The target is a NIPSNAP domain-containing protein from Pseudomonadota: MLLDVRTYTARPGTLKKHLALYEEYGFDIQRKHLGEPLAYLVAESGKLNCYTHIWVYQDAADRSERRNNLQADPAWAVYLEKSANAAYLVSQENQLMTPAKFAPLK

The starting binder is an antibody Fv: VH: QVQLVQSGAEVKKPGASVKVSCKASGYIFIIHYMEWVRQAPRQGLEWMGEIFPISGLTRLNQKFKDRVTMTRDTSTSTVYMELSSLRSEDTAVYYCARGDYATGFDYWGQGTLVTVSS VL: DIVMTQTPLSLSVTPGQPASISCRSSQSLVKSSGITFLYWYLHKPGQPPQLLIYEVSNRASGVPDRFSGSGSGTDFTLKISRVEAEDVGVYYCMQLLQLPYTFGGGTKVEIK

Modelled complex:
């Protein structure tokens, strides 16, 4: 099991607008190719105006294949163009992680 | 390869409960919905509800909301559907199916016949 | 609830001849993402239902190319270009747009 833990930061005051744009145009397409997200979390304290979303893969080959299929979908390109034009996001980062053996998630 | 293997046929009396199991293999169990669908004799397919295995959260058809409980065991990759207060009209074949956002209900269990008779 | 209406209720087809099944939804099945949530299943006697077509027109893995789906909005069609003996069973359309998920009433296909 390989987890892609992604944290995106929006300009102050724009996070809700970004999430609305994503929900309308991007979320369905991403789920179509990546499956259901493990979590989709909005910051309530600390570093504000950011959110974390987590995707689960069997391994790196599975991640590469499913992400290639996502990137090839014309509807995903429509979402990416809308997101770029809106310019709500200021940064993105990720970590590829594996579950610890003692954790309930395996 | 994806497989869904259900528990065997059951005969119940009116007012009893039945619990059907569905064991999954060949895919990442916790990130796919599991669906439950039934078919009564000479009738069509009827969606009963779904469970998301990682959280255990369910979304149920309102028709069954008060009589259906869905649970899962992530350690055995198994979901359960329990139907209570059985009536003769609950006689049906009960199917589990994997929910996939792109392909819909793409893999199905073999079905479990539940017969409700006095 | 979204009502799914199939016609005809049954078809009796000479082997090798085409068949066409209609499915109409009570509301549009298209989301703003562009996805249309319309699916076709075949239920053969003694077997579980099997996925034939997903998202209107995409054949599931292993489904022969004599099966094709078309339509938009509320009106959808499943076509079998040349019906074969193994195509006998009940065909269902289904929507996955909103809860509760609903199936059409079914269309029984038989061989003459």
């Amino acid at each position: 099991m390989l987890l892609d833990v992604r944290t995106y930061t929006a300009r102050p005051g724009t996070l809700k607008k970004h999430l609305a744009l994503y929900e309308e145009y991007g979320f369905d397409i991403q789920r179509k190719h990546l499956g259901e997200p493990l979590a989709y979390l909005v910051a309530e304290s600390g570093k504000l105006n950011c959110y974390t979303h987590i995707w689960v893969y069997q391994d790196a080959a599975d991640r590469s294949e499913r992400r290639n299929n996502l990137q090839a979908d014309p509807a995903w390109a429509v979402y990416l163009e809308k997101s770029a034009n809106a310019a709500y996001l200021v940064s993105q980062e990720n970590q590829l992680m594996t579950p610890a053996k003692f954790a309930p998630l395996k | 390869q994806v497989q869904l293997v259900q528990s065997g046929a059951e005969v119940k009396k009116p007012g009893a409960s039945v619990k059907v199991s569905c064991k999954a293999s060949g895919y990442i169990f916790i990130i796919h919905y599991m669906e439950w669908v039934r078919q009564a004799p000479r009738q069509g397919l009827e969606w009963m509800g779904e469970i998301f295995p990682i959280s255990g959260l369910t979304r149920l058809n309102q028709k069954f909301k008060d009589r259906v409980t869905m649970t899962r065991d992530t350690s055995t990759s198994t979901v359960y559907m329990e139907l209570s207060s059985l009536r003769s009209e609950d006689t049906a074949v009960y199917y589990c199916a994997r929910g996939d956002y792109a392909t819909g209900f793409d893999y199905w269990g073999q079905g479990t016949l539940v017969t409700v008779s006095s | 609830d979204i009502v799914m209406t199939q016609t005809p209720l049954s078809l009796s087809v000479t082997p090798g001849q085409p068949a066409s099944i209609s499915c109409r939804s009570s509301q549009s099945l298209v989301k703003s993402s562009g996805i249309t949530f319309l699916y076709w299943y075949l239920h053969k006697p003694g077997q579980p239902p099997q996925l034939l077509i997903y998202e209107v027109s995409n054949r599931a893995s292993g489904v022969p190319d004599r099966f094709s789906g078309s339509g938009s909005g509320t009106d959808f069609t499943l076509k079998i270009s040349r019906v074969e003996a193994e195509d006998v069973g009940v065909y269902y359309c289904m929507q996955l747009l909103q809860l509760p998920y609903t199936f059409g009433g079914g269309t029984k296909v038989e061989i003459k």

The site combines a helix, a loop and a patch of strand. The target's helix presents E24, Y25, D28, I29, R31 and K32, mixing acidic, basic and hydrophobic side chains. The loop after it carries G35 and E36, and the strands offer L38, V56 and Y57, with Q58, D62 and R66 nearby. Numbering is sequential along each chain and follows no antibody scheme.

At the start, heavy-chain I28, I31 and I54 cover the strand patch, and heavy-chain Y33 and F52 lie against target E36. CDR-H3 and CDR-L1 share the helix, where light-chain K31 forms a salt bridge with target D28, while light-chain E55, in CDR-L2, pairs with target K32. All the structures and shifts in binding described here are computed, not measured.

Should the binder carry heavy-chain Y33F, its affinity for the target is predicted to rise. This CDR-H1 residue rests against target E36 as either tyrosine or phenylalanine, so the contacts alone do not explain the gain. Possibly the hydroxyl costs something to desolvate without earning a hydrogen bond in return. The variant becomes the incumbent, the best design so far and the base for further changes.

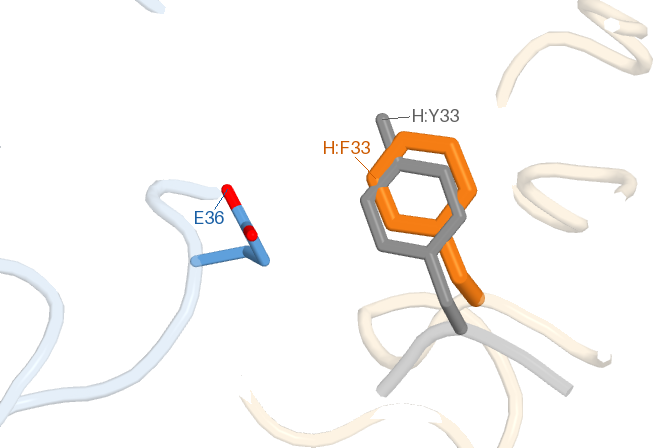
Heavy-chain Y33F beside target E36, with the old side chain in gray, the new one in orange and the target in blue. These views use one predicted model apiece and draw its polar contacts as dashes; the discussion ignores those that don't recur across predictions.

Assessed with heavy-chain Y101W, the binder is predicted to underperform the incumbent. The tyrosine, in CDR-H3, hydrogen-bonds to target D28 and R31 and lies against both of them and K32. The tryptophan variant cannot be placed reliably, so its contacts are unknown. My inference is that the larger indole fits this stretch of helix less well than a phenol does, and the tyrosine stays.

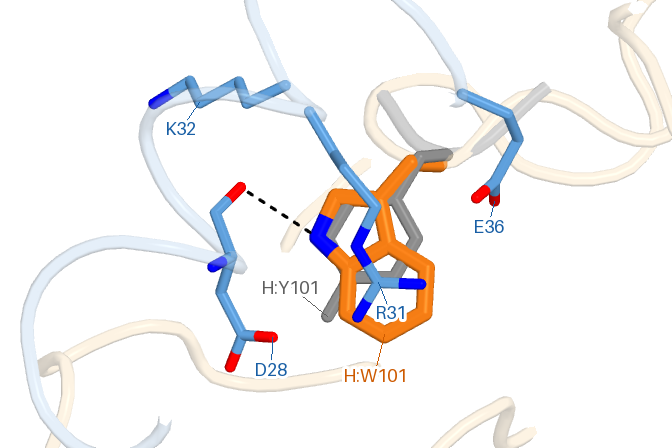
Heavy-chain Y101W with target D28, R31, K32 and E36.

For light-chain S33K, the predicted outcome is a loss of affinity. The serine, in CDR-L1, hydrogen-bonds to target D28 and sits close against D28 and I29, whereas the lysine lies over E24 and Y25 instead. Its neighbours suffer too: light-chain S32 loses its bond to the backbone of target E24, and light-chain I35 comes off target I29. A positive charge looks attractive near these acids, but lysine is probably too long to keep the close bond to D28.

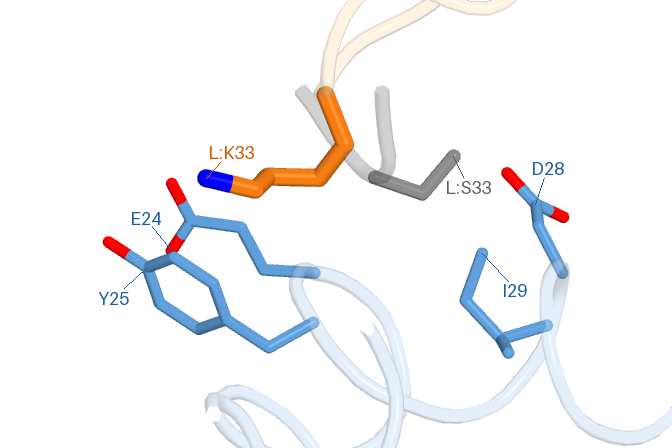
Light-chain S33K with target E24, Y25, D28 and I29.

If the binder takes on heavy-chain F52K+Y101W+A102E, its affinity is expected to fall. In the incumbent, heavy-chain F52 touches target E36, Y101 bonds to the helix, and A102 rests on target K32. No dependable pose emerges for the variant. It includes the tryptophan that was unfavorable alone, which may be enough to account for the loss, so we learn little about the lysine or the glutamate.

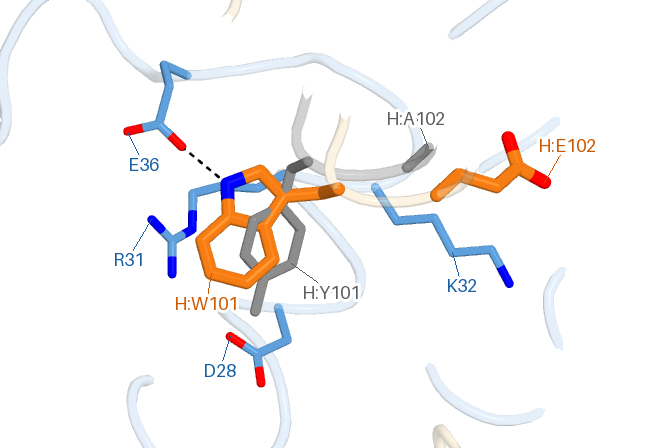
Heavy-chain Y101W and A102E with target D28, R31, K32 and E36.

With heavy-chain I31W and light-chain I35Y+E55Y, the modelled binder falls far short of the incumbent. Heavy-chain I31 had covered target L38 and V56, light-chain I35 had lain against target D28, I29 and K32, and light-chain E55 had paired with K32. The new contacts are too uncertain to read. Tyrosine cannot keep that salt bridge, and the added rings may crowd the interface, but the blame cannot be divided among them.

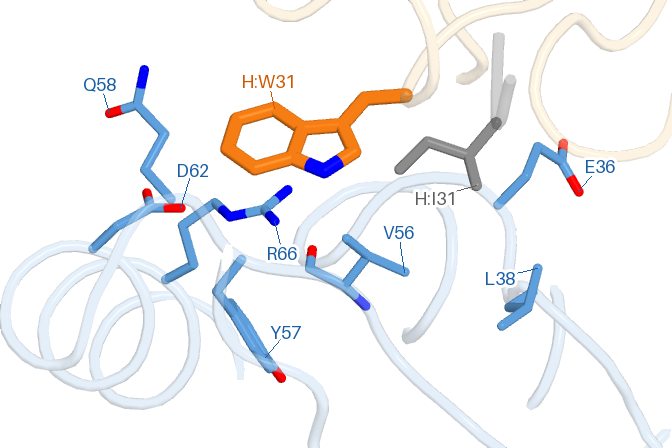
Heavy-chain I31W among target E36, L38, V56, Y57, Q58, D62 and R66.

The prediction for heavy-chain I31W+Y101E with light-chain I35K is a large loss of affinity. Again there is no trustworthy pose. The changes replace an isoleucine on the strand patch, the tyrosine bonded to target D28 and R31, and an isoleucine against target I29. Putting charges where uncharged side chains were packed could be costly, as could the tryptophan's bulk, though none of these effects is isolated here.

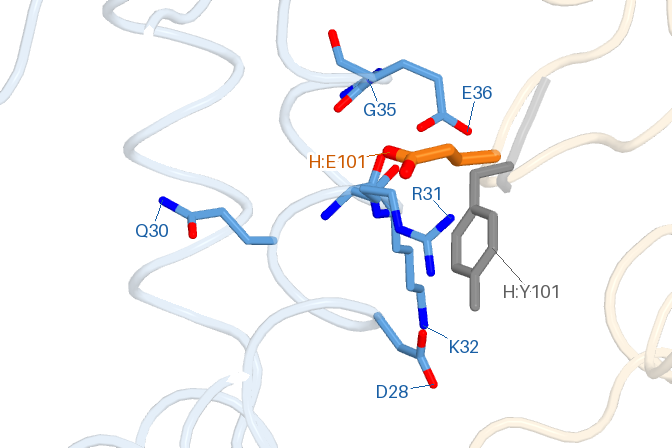
Heavy-chain Y101E, laid onto the earlier design's pose, with target D28, Q30, R31, K32, G35 and E36.

Should the binder carry light-chain S32K, its predicted affinity holds steady. The serine hydrogen-bonds to the backbone of target E24, and the lysine trades that bond for packing and a salt bridge with the same residue. The exchange seems to be about even, perhaps because an ion pair must repay the cost of shedding water and ordering a flexible side chain. The incumbent keeps its serine.

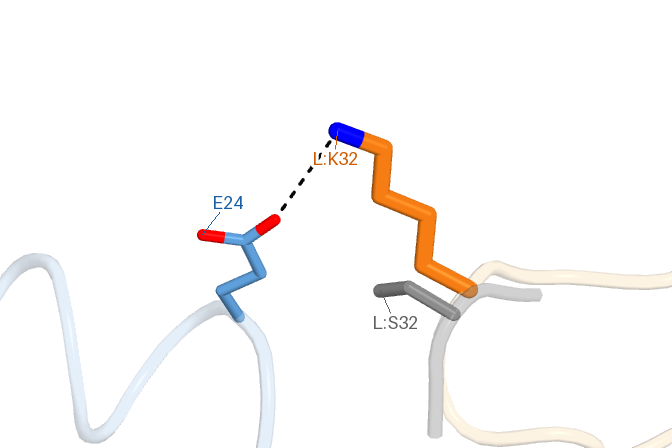
Light-chain S32K beside target E24.

Assessed with heavy-chain Y101D, the binder is computed to do far worse than the incumbent. The ring that spanned target D28, R31 and K32 is gone, and the variant has no well-defined placement. Although R31 and K32 might seem to invite an acid, aspartate has little of tyrosine's reach or packing surface, and it may be repelled by target D28 or E36. Because this is a single change, the large loss belongs to this position.

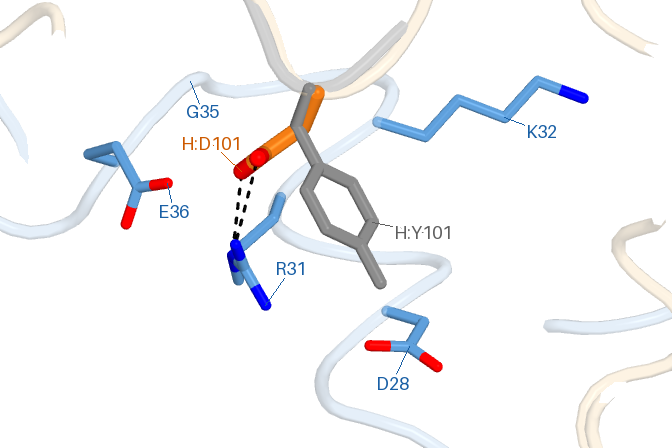
Heavy-chain Y101D with target D28, R31, K32, G35 and E36.

For heavy-chain F52K+D100N with light-chain S33N, the predicted outcome is a gain of affinity. In CDR-H2, K52 makes a salt bridge with target E36, which the phenylalanine only leaned on. Heavy-chain D100 had no persistent contact, and the asparagine just grazes target K32. Light-chain N33 gives up the serine's packing but keeps the hydrogen bond to target D28 that lysine lost.

The surroundings adjust as well. Heavy-chain I31 now touches target G35 and makes a backbone-to-backbone hydrogen bond with E36. Light-chain S32 moves its bond from the backbone of target E24 to the side chain, and light-chain I35 leaves target D28. The new salt bridge is a plausible contributor, but the gain belongs to the set, and all three changes pass into the new incumbent.

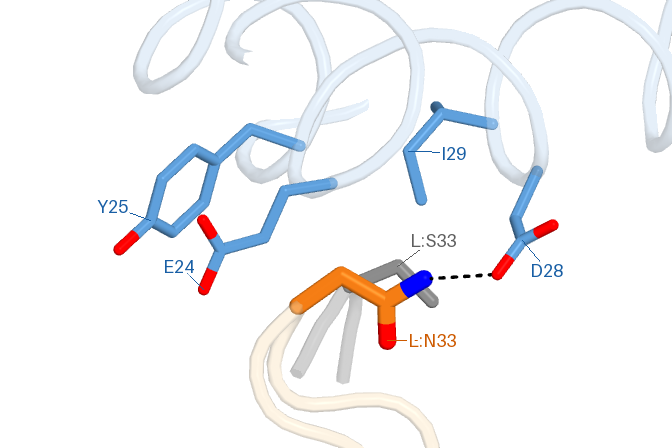
Light-chain S33N with target E24, Y25, D28 and I29.

Give the binder heavy-chain F33I+I54F, and its affinity is expected to rise. Both positions keep their partners, with I33 against target E36 and F54 against target L38. Light-chain S32 gains packing on target E24, while heavy-chain I31 and Y101 lose theirs on target G35 and D28, respectively. Heavy-chain K52 also comes near the like charge of target R31. These contacts do not obviously add up to a gain, so I suspect a better fit of shapes. Both changes are carried forward.

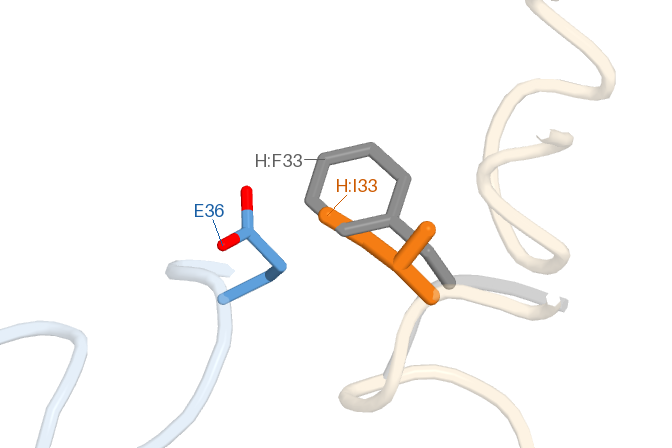
Heavy-chain F33I beside target E36.

When heavy-chain K52R+A102Q+T103W is assessed, the binder trails the incumbent in predicted affinity. Arginine, like lysine, pairs with target E36 and sits close to R31. Glutamine keeps the alanine's contact with target K32, reaches D28 and bonds to the backbone of I29. Tryptophan lies on target K32 as threonine did and also bonds to its backbone, while heavy-chain N100 loses the bond it makes to that backbone in the incumbent. Heavy-chain Y101 regains contact with target D28. The interface looks richer, so the contacts do not explain the loss, though the larger side chains may strain CDR-H3.

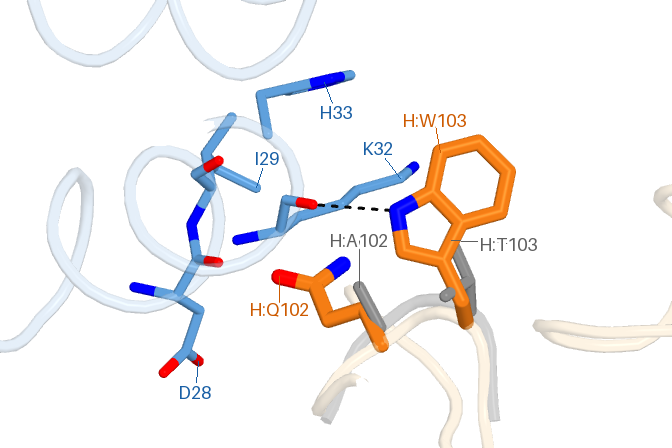
Heavy-chain A102Q and T103W with target D28, I29, K32 and H33.

For heavy-chain Y101W on the present incumbent, the prediction is a loss of affinity. This time the tryptophan can be placed: it keeps the tyrosine's packing against target R31 and adds contact with D28. The tyrosine shows no hydrogen bond to the target in this background, so lost bonds cannot be the general reason that tryptophan does worse. A preference for the size and shape of tyrosine would fit both backgrounds.

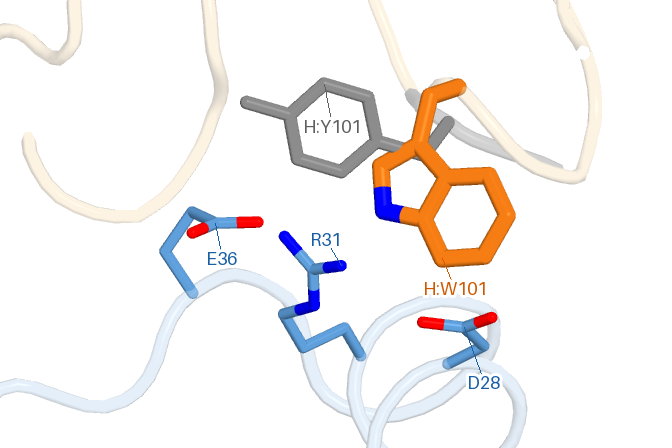
Heavy-chain Y101W with target D28, R31 and E36.

Should the binder carry heavy-chain I31D+K52Y, its predicted affinity falls steeply. In the incumbent, heavy-chain I31 rests on target V56 and bonds through its backbone to E36, whose side chain pairs with heavy-chain K52. The variant's pose is unresolved. Chemically, it removes the positive partner of E36 and puts an acid by both that glutamate and a hydrophobic patch. Either change could hurt, and this pair does not separate them.

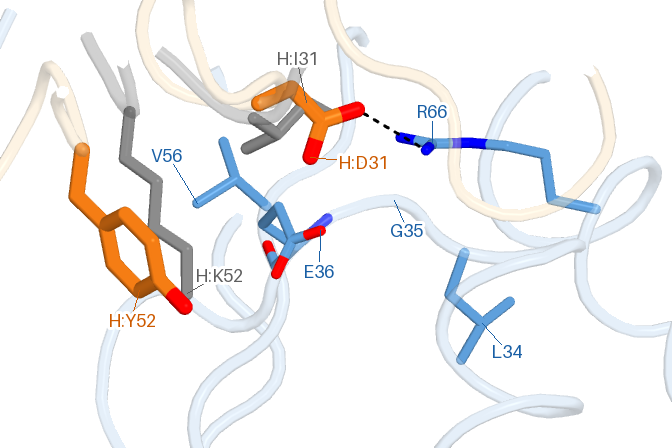
Heavy-chain I31D and K52Y with target L34, G35, E36, V56 and R66.

Modelled with heavy-chain I31R+A102Q and light-chain S32V, the binder underperforms the incumbent. The arginine keeps the backbone bond to target E36, touches G35, bonds to the backbone of V56 and forms a salt bridge with D62. However, it gives up the packing on V56 and approaches the positive charge of target R66. The glutamine simply stays on target K32, and the valine lies against target E24 and Y25 without the serine's hydrogen bond.

Elsewhere, heavy-chain F54 reaches target L105, heavy-chain Y101 regains its bond and packing with target D28, and heavy-chain K52 is no longer close to target R31. Heavy-chain N100 loses its bond to the backbone of target K32. Presumably the losses outweigh all these gains, but no single change can be held responsible.

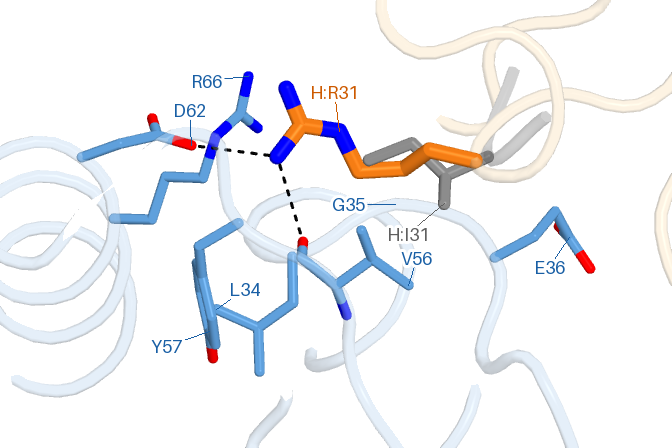
Heavy-chain I31R among target L34, G35, E36, V56, Y57, D62 and R66.

The computed outcome for heavy-chain I31L is a loss of affinity. Leucine keeps both the backbone bond to target E36 and the contact with V56, yet the salt bridge between heavy-chain K52 and target E36 disappears. Moving the side chain's branch point may shift how the binder sits on this loop, enough to disturb the ion pair. The isoleucine stays.

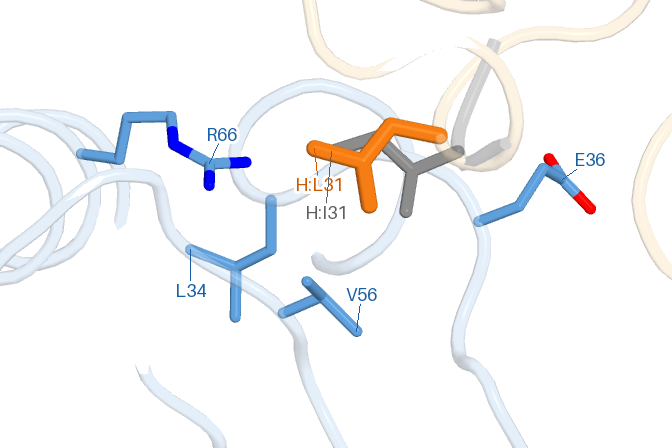
Heavy-chain I31L with target L34, E36, V56 and R66.

If the binder carries heavy-chain I33F, its affinity is predicted to fall. Either side chain lies against target E36, and with phenylalanine, heavy-chain K52 is even relieved of its closeness to target R31, so the contacts offer no explanation. The reversal does isolate half of an earlier pair: with heavy-chain F54 present, isoleucine is favored over phenylalanine at position 33. Together with the tyrosine result, that suggests a preference for a compact, nonpolar side chain.

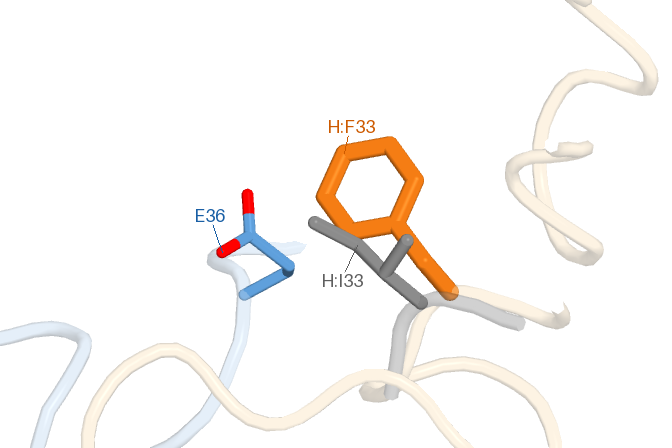
Heavy-chain I33F beside target E36.

The best design overall carries heavy-chain Y33I+F52K+I54F+D100N and light-chain S33N, with heavy-chain position 33 having passed through phenylalanine. It is predicted to bind far better than the starting Fv, and its interface is modelled with moderate confidence.

Its sequence is: VH: QVQLVQSGAEVKKPGASVKVSCKASGYIFIIHIMEWVRQAPRQGLEWMGEIKPFSGLTRLNQKFKDRVTMTRDTSTSTVYMELSSLRSEDTAVYYCARGNYATGFDYWGQGTLVTVSS VL: DIVMTQTPLSLSVTPGQPASISCRSSQSLVKSNGITFLYWYLHKPGQPPQLLIYEVSNRASGVPDRFSGSGSGTDFTLKISRVEAEDVGVYYCMQLLQLPYTFGGGTKVEIK

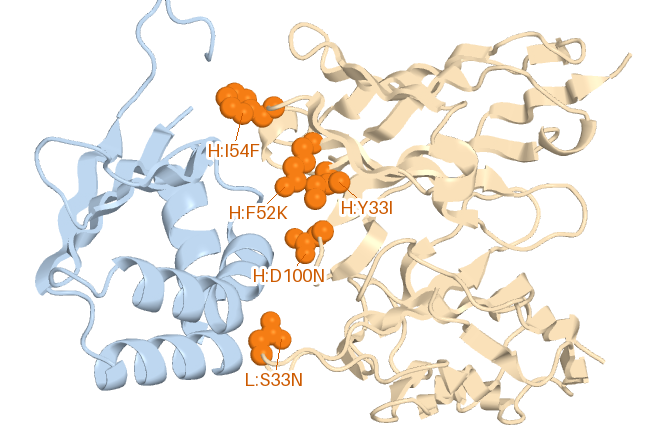
The whole final complex, with the target in pale blue, the binder in pale orange and the side chains that differ from the start as orange spheres.

Over the target's strands and loop, the predictions favor hydrophobic cover beside a well-placed charge. Heavy-chain I28 and I31 cover target V56, and heavy-chain F54 covers L38, although its own contribution is not established. Isoleucine is preferred at heavy-chain 31, even over leucine, and at heavy-chain 33 over an aromatic ring. Lysine at heavy-chain 52, adopted as part of a set, supplies the counter-charge for target E36.

Along the helix, they favor tyrosine at heavy-chain 101 against target R31, with the modestly sized heavy-chain N100, A102 and T103 around target K32. Short polar residues at light-chain 32 and 33 bond to target E24 and D28, and lysine is tolerated at 32 but not at 33. Light-chain I35 remains on target I29, and light-chain K31 and E55 keep their salt bridges with target D28 and K32.

The predictions argue against an acid or tryptophan at heavy-chain 101. Less certainly, since those changes came in groups, they also argue against bulk or charge at heavy-chain 31 and light-chain 35, larger residues at heavy-chain 102 and 103, and giving up light-chain E55. On this surface they tend to favor side chains that fit the existing interactions over larger ones that merely add contacts.